Interviewer: The target is a bacterial HTH arsR-type domain-containing protein.

Target sequence: MSEITLKTDPPAVAGSQDDVCGTMCVDEARVRAVAGRMPTETAITRVTDIFKILADPTRARIVFALSQAELCVCDLASLVGISISAVSHQLRLLRSLGLVKFRKAGRLAYYTLSDEHVEELLGDALVHVEHLHIEA

Starting binder: SFNMNLDDDPEVMRTFLYAVRKFMKANPGVGRKDAGQIVFKRMLRMSDEELERLAAEAEAAAQ

Backbone model:
Amino acid sequence: MSEITLKTDPPAVAGSQDDVCGTMCVDEARVRAVAGRMPTETAITRVTDIFKILADPTRARIVFALSQAELCVCDLASLVGISISAVSHQLRLLRSLGLVKFRKAGRLAYYTLSDEHVEELLGDALVHVEHLHIEA
Amino acid sequence: SFNMNLDDDPEVMRTFLYAVRKFMKANPGVGRKDAGQIVFKRMLRMSDEELERLAAEAEAAAQ
Repeated sequence: MSEITLKTDPPAVAGSQDDVCGTMCVDEARVRAVAGRMPTETAITRVTDIFKILADPTRARIVFALSQAELCVCDLASLVGISISAVSHQLRLLRSLGLVKFRKAGRLAYYTLSDEHVEELLGDALVHVEHLHIEA
Repeated sequence: SFNMNLDDDPEVMRTFLYAVRKFMKANPGVGRKDAGQIVFKRMLRMSDEELERLAAEAEAAAQ
């Protein structure tokens, strides 16, 4: 007995399974999946603002110093090697951004970081630079 | 009362900067960074009356 078994091919979708990029290289499924995970515009703007704050070496030194101890303007000026008025201008900027706060002790104001996330970001960046063996 | 919160009080900043300029004029070999440290420490130790006089001088010098 010979039986002829016809195998009906499913509707051919070989063209739709093309692994070779033609004139359009957009993977719609992958793009849609990533689009669903994209941060909000507000979140992206906040991230870029944090990097802008840290992109200035003087400001980064001030933020680092305040991550280590509560300090007055004269301490910061000595540590960073700039004038007291220059530090004061940086502190006003940082305070207006909500990144530093102060308390009074007599006539002195003592500053601390008020944003733990900036402290952690700077700490992580310093660890990363050390792994690259970049001496500062 | 006087607090040395330069970033928080424009009158205190103005008084401080006036005092730094006055000190540097009297001591031309001293740079602004060093003059600032000296003046800041002096203002911390001044009496309220001395600070009020200094602030009045700074205000009068402003035109």

All structures and binding changes here are computed predictions, not measurements.

The first trial puts p.Arg32Leu and p.Lys33Ser into the binder's second helix. What happens?

Designer: The pair ranks far lower than the start. Binder Lys33 originally hydrogen-bonds to the backbone of target Gly81 and rests against Ile82 and Ser83, while binder Arg32 grazes target Ser83. Both long, positive side chains go, and the variant cannot be placed reliably, so its contacts are unknown. The start remains the working design.

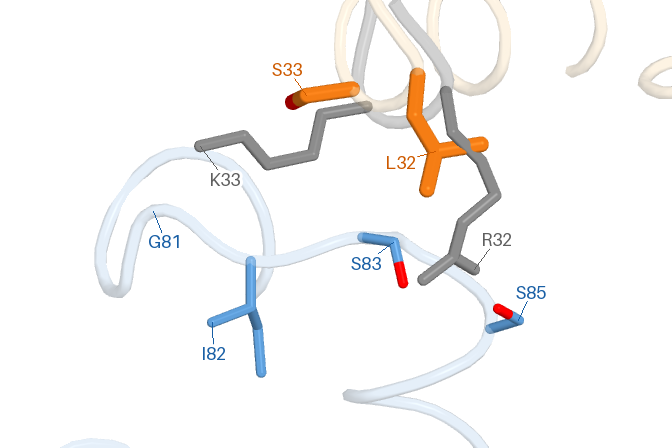
Binder p.Arg32Leu and p.Lys33Ser are overlaid on the earlier pose near target Gly81, Ile82 and Ser83, with old side chains gray, new ones orange and target residues blue. Each close-up shows one of several predicted models, with close polar atoms joined by dashes; the text goes by what most predictions agree on, which may be fewer bonds.

Interviewer: What about p.Lys33Leu with p.Gln37Met, in the same helix?

Designer: The calculation strongly disfavors them. Binder Gln37 hydrogen-bonds to the backbone of target Cys74 and lies against Ile84. Methionine cannot donate that bond, which may matter, but binder position 33 changes too, and no dependable pose emerges.

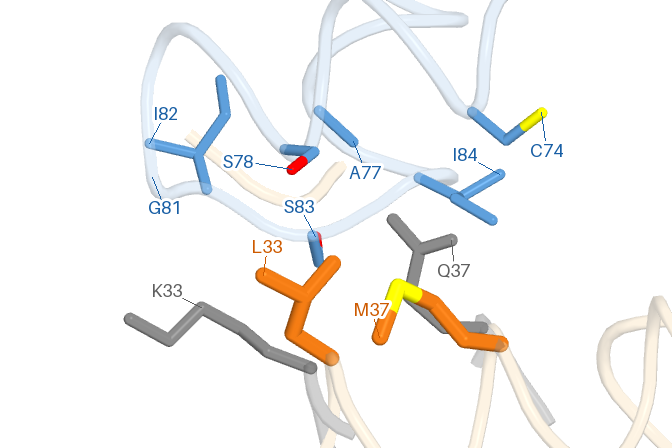
Binder p.Lys33Leu and p.Gln37Met are overlaid on the earlier pose near target Cys74, Gly81 and Ile84.

Interviewer: And two tyrosines, p.Lys33Tyr and p.Phe40Tyr?

Designer: That variant comes out behind in the prediction. Binder Phe40, in the second helix, sits on a nonpolar patch of target Val73, Cys74, Ile84 and Leu108. An added hydroxyl could be costly to bury there, though the new placement is uncertain and either tyrosine could be responsible.

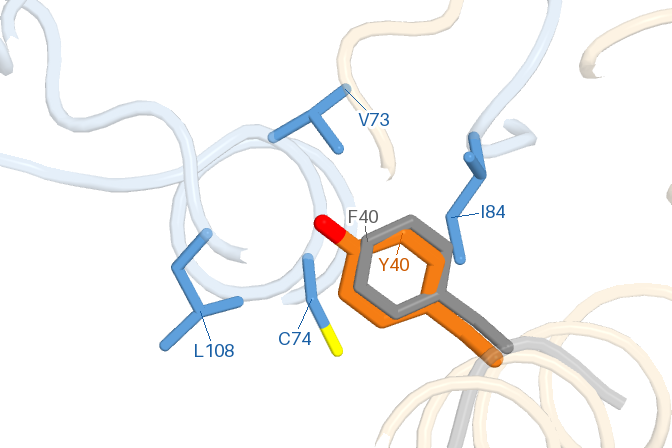
Binder p.Phe40Tyr is shown with target Val73, Cys74, Ile84 and Leu108.

Interviewer: How do p.Ser47Glu, in a loop, and p.Leu51Arg, in the third helix, fare?

Designer: They are predicted to be very damaging. Both original residues only brush target Arg107, and the variant has no trustworthy pose. A new arginine might repel that target residue, but such faint contacts do not explain so large a drop.

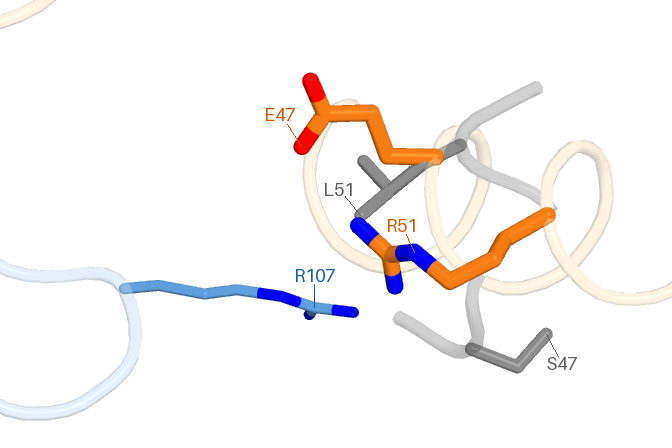
Binder p.Ser47Glu and p.Leu51Arg are overlaid on the earlier pose beside target Arg107.

Interviewer: In the binder's opening loop, what comes of p.Leu6Ala with p.Asp7Glu?

Designer: This trial ranks much lower. Binder Asp7 forms a salt bridge with target Arg95, hydrogen-bonds with Ser88, Arg95 and Tyr111, and contacts Arg92. Glutamate keeps the charge, but its extra length may not fit that network. Alanine also shortens binder Leu6, which skims target Ile84 and Ser88. The variant's own contacts are unresolved.

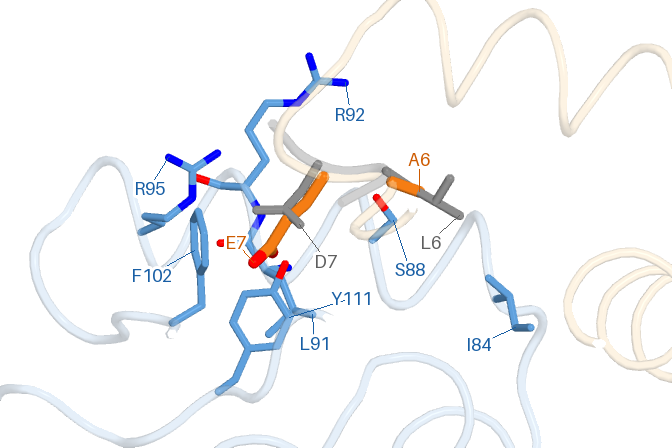
Binder p.Leu6Ala and p.Asp7Glu are overlaid on the earlier pose near target Ser88, Arg92, Arg95 and Tyr111.

Interviewer: What about p.Leu6Pro with p.Leu44Met?

Designer: They come out far behind, with no reliable placement. Binder Leu44, in the second helix, leans on target Arg107 and Leu108 and has a backbone hydrogen bond with Arg107. Methionine trades its branched shape for a flexible chain, while proline restricts the opening loop's backbone. Either could disturb the fit.

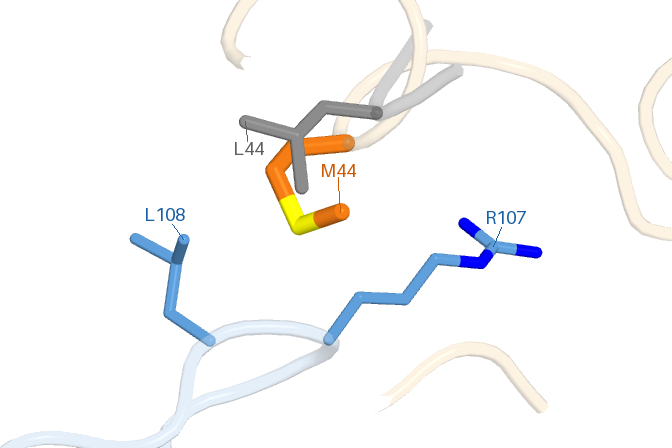
Binder p.Leu44Met is shown with target Arg107 and Leu108.

Interviewer: And p.Leu44Ile with p.Ser47Gly?

Designer: These are predicted to be tolerated, ranking about level with the working design. Binder Ile44 keeps the backbone bond with target Arg107 and the contact with Leu108, and binder Gly47 stays as peripheral as the serine. Binder residues 4 and 44 stop nestling against target Arg107, so that packing seems dispensable here. Neither substitution is carried forward.

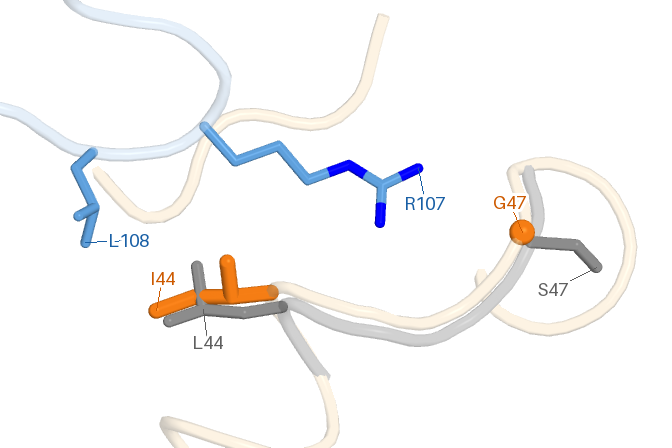
Binder p.Leu44Ile and p.Ser47Gly are shown with target Arg107 and Leu108.

Interviewer: What does p.Leu17Phe do alongside p.Phe40Met?

Designer: The combination is heavily disfavored by the calculation. Binder Leu17, in the first helix, hardly reaches target Ser85, and phenylalanine adds bulk there. Methionine removes the flat ring covering the target's Val73 and Leu108 patch. Ring shape may count, but there is no credible pose, and the two effects cannot be separated.

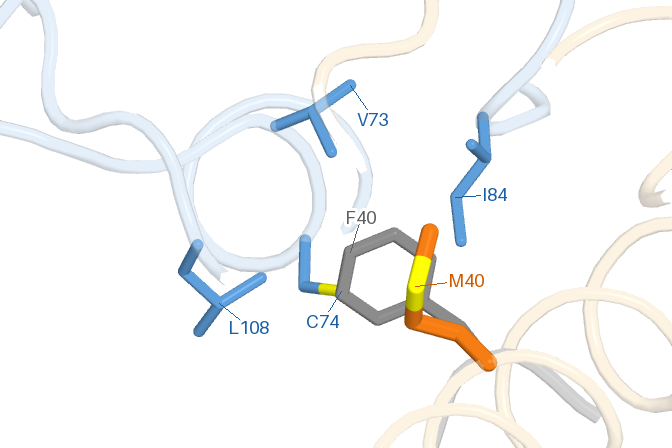
Binder p.Phe40Met is shown with target Val73, Cys74, Ile84 and Leu108.

Interviewer: Back in the opening loop, how about p.Met4Asp and p.Asn5Trp?

Designer: They rank far lower, so the start is still the working design. Binder Met4 touches target Arg107 and pairs with it backbone to backbone, while binder Asn5 fits against target Phe102 and Ala109. A new charge beside a bulky ring might upset this close approach, although the resulting arrangement is uncertain.

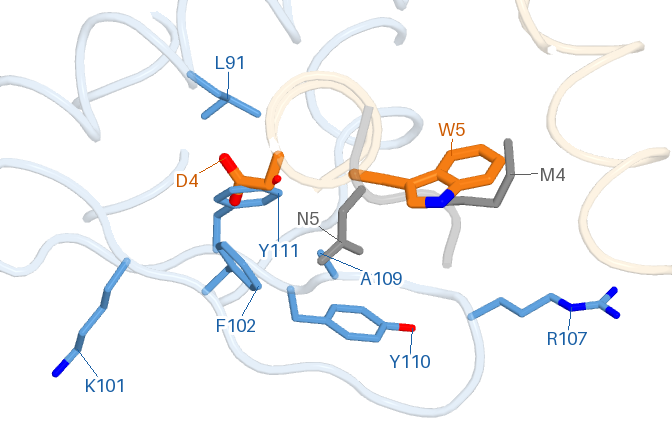
Binder p.Met4Asp and p.Asn5Trp are overlaid on the earlier pose near target Phe102, Arg107 and Ala109.

Interviewer: What happens with p.Leu6Phe and p.Lys33Ile?

Designer: This pair comes out ahead and becomes the working design. Binder Phe6 settles against target Ile84 and Ser88, which leucine only skimmed. Binder Ile33 keeps contact with target Ile82 but gives up Ser83 and the Gly81 hydrogen bond. Packing also lapses between binder Asp7 and target Ser88, and between binder Gln37 and target Ile84. The larger ring plausibly outweighs these losses, but neither substitution is tested alone.

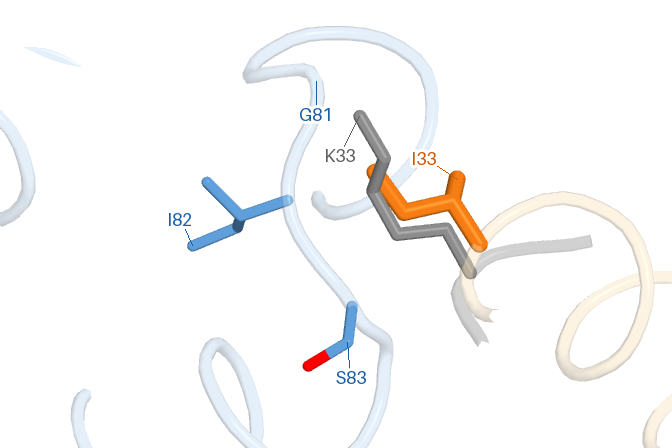
Binder p.Lys33Ile is shown with target Gly81, Ile82 and Ser83.

Interviewer: On that background, what about p.Phe16Met with p.Met43Gln?

Designer: They are predicted to be severely damaging. Binder Phe16, in the first helix, presses on target Ile84, and binder Met43, in the second, has a backbone hydrogen bond with target Arg107. Losing a ring and adding polarity could loosen the interface or the binder's own core. No pose is firm enough to tell.

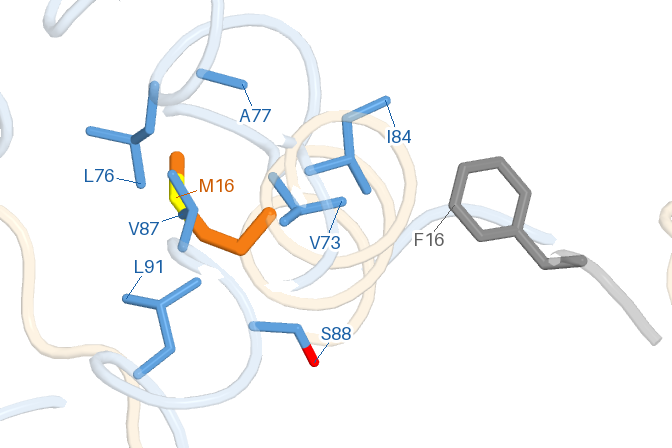
Binder p.Phe16Met is overlaid on the earlier pose near target Ile84, Val87 and Leu91.

Interviewer: And p.Leu17Phe again, now with p.Phe40Ala?

Designer: It falls far behind the working design in the prediction, with no settled pose. Alanine is too short to cover the target's nonpolar patch as binder Phe40 does. However, p.Leu17Phe also accompanies the earlier methionine at position 40, so it could contribute to both drops.

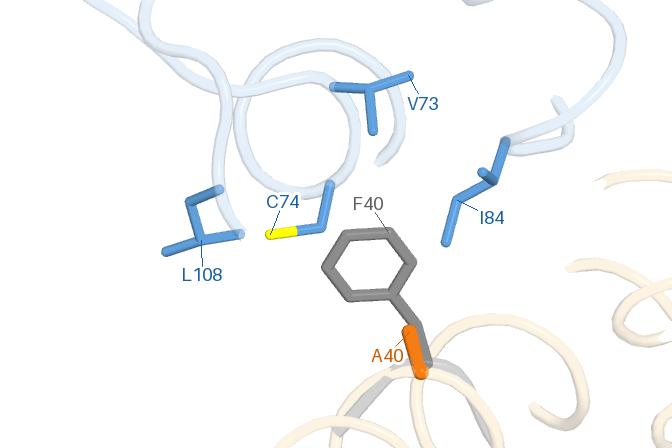
Binder p.Phe40Ala is overlaid on the earlier pose near target Val73, Cys74, Ile84 and Leu108.

Interviewer: How do p.Asn5Trp and p.Ile33Val compare?

Designer: They rank lower and are dropped. Binder Trp5 leaves target Ala109, where asparagine sat, to lie against target Arg107 and hydrogen-bond to its backbone. Binder Val33 touches target Ser83 as well as Ile82. Added contacts evidently need not help. Both trials containing Trp5 lose ground, suggesting that a small residue suits this spot.

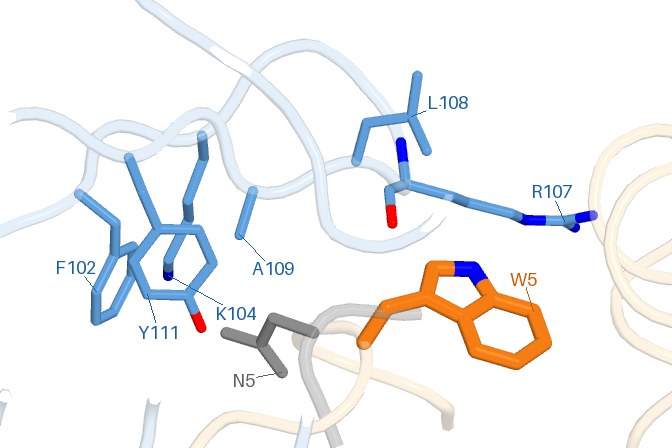
Binder p.Asn5Trp is shown with target Phe102, Arg107, Ala109 and Tyr111.

Interviewer: What comes of p.Gly36Glu, p.Arg42Glu and p.Asp48Glu together?

Designer: The calculation strongly favors them, and all three enter the working design. In the second helix, binder Gly36 scarcely meets target Ile84, whereas Glu36 hydrogen-bonds to the backbone of target Ile84 and Ser85, and to the Ser85 side chain. These residues begin a helix, where exposed backbone amides welcome a carboxylate.

Binder position 42 has no lasting target contact before or after, and binder Glu48, in the third helix, preserves the salt bridge to target Arg107. Binder Gln37 regains target Ile84, while binder Met4 loses its packing against target Arg107. Capping the target helix is the likeliest explanation, though no variant isolates it.

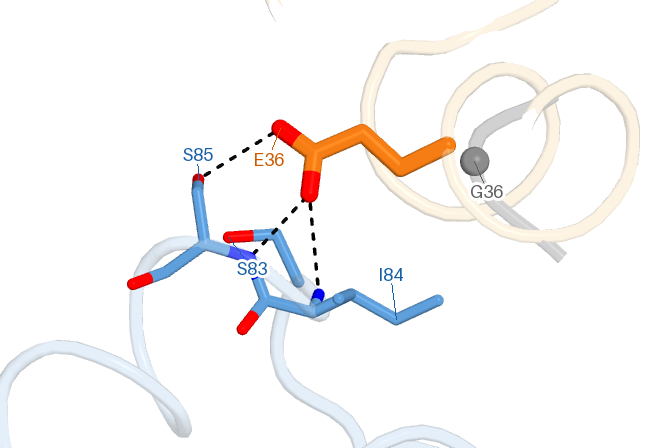
Binder p.Gly36Glu is shown with target Ser83, Ile84 and Ser85.

Interviewer: What about p.Met43Ile with p.Leu51Val?

Designer: They are predicted to be advantageous, and both are kept. Binder Ile43 retains the backbone bond with target Arg107, which binder Val51, like leucine, only grazes. Elsewhere, binder Asn3 picks up contact with target Lys104. The contacts at the substituted positions do not explain the gain.

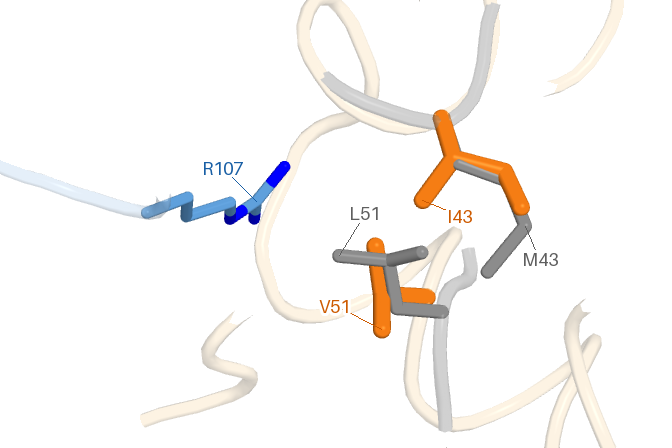
Binder p.Met43Ile and p.Leu51Val are shown with target Arg107.

Interviewer: And p.Met46Glu with p.Ser47Arg, in the loop after the second helix?

Designer: That variant ranks far lower and is set aside. Binder Arg47 rests on target Arg107 more fully than serine did, but binder residues 46 and 43 both lose their backbone bonds with it. Binder Asn3 also leaves target Lys104, and binder Asn5 loses a hydrogen bond to target Tyr111. The new charges may rearrange the loop that cradles the target arginine.

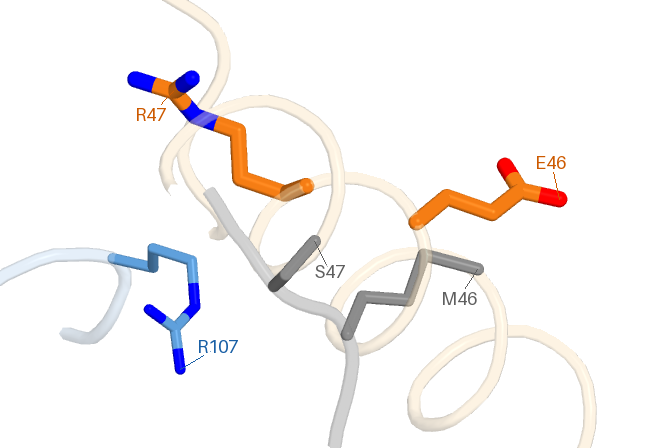
Binder p.Met46Glu and p.Ser47Arg are shown beside target Arg107, with the old binder overlaid on the new pose.

Interviewer: Which design ranks highest overall?

Designer: The one carrying p.Leu6Phe, p.Lys33Ile, p.Gly36Glu, p.Arg42Glu, p.Met43Ile, p.Asp48Glu and p.Leu51Val. It comes out far ahead of the start, with a confidently predicted interface.

Final binder: SFNMNFDDDPEVMRTFLYAVRKFMKANPGVGRIDAEQIVFKEILRMSEEEVERLAAEAEAAAQ

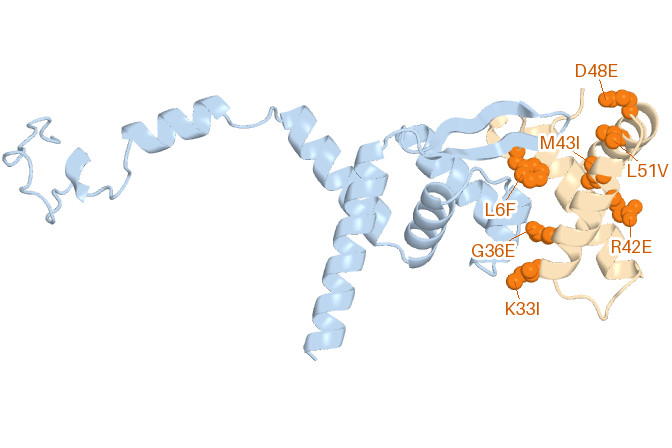
The final complex shows the target in pale blue and the binder in pale orange, with side chains that differ from the start as orange spheres.

Interviewer: So what does this target want from a binder?

Designer: The predictions favor aromatic cover around target Ile84, supplied by binder Phe6, Phe16 and Phe40, with binder Ile33 beside target Ile82. Polar groups meet the neighboring backbone: binder Glu36 caps the target helix at Ile84 and Ser85, and binder Gln37 bonds to target Cys74.

They also favor acids facing the target's arginines, with binder Asp7 pairing with target Arg92 and Arg95, binder Asp8 with target Arg95, and binder Glu48 with target Arg107. That last arginine also makes backbone bonds with binder positions 43, 44 and 46, all nonpolar in the highest-ranking design.

Disfavored variants include those that put tryptophan at binder position 5, shrink position 6, lengthen Asp7, replace Phe16 or Phe40, enlarge Leu17, or add charge at 46 and 47. Because the substitutions always come in groups, each single-position preference remains an inference.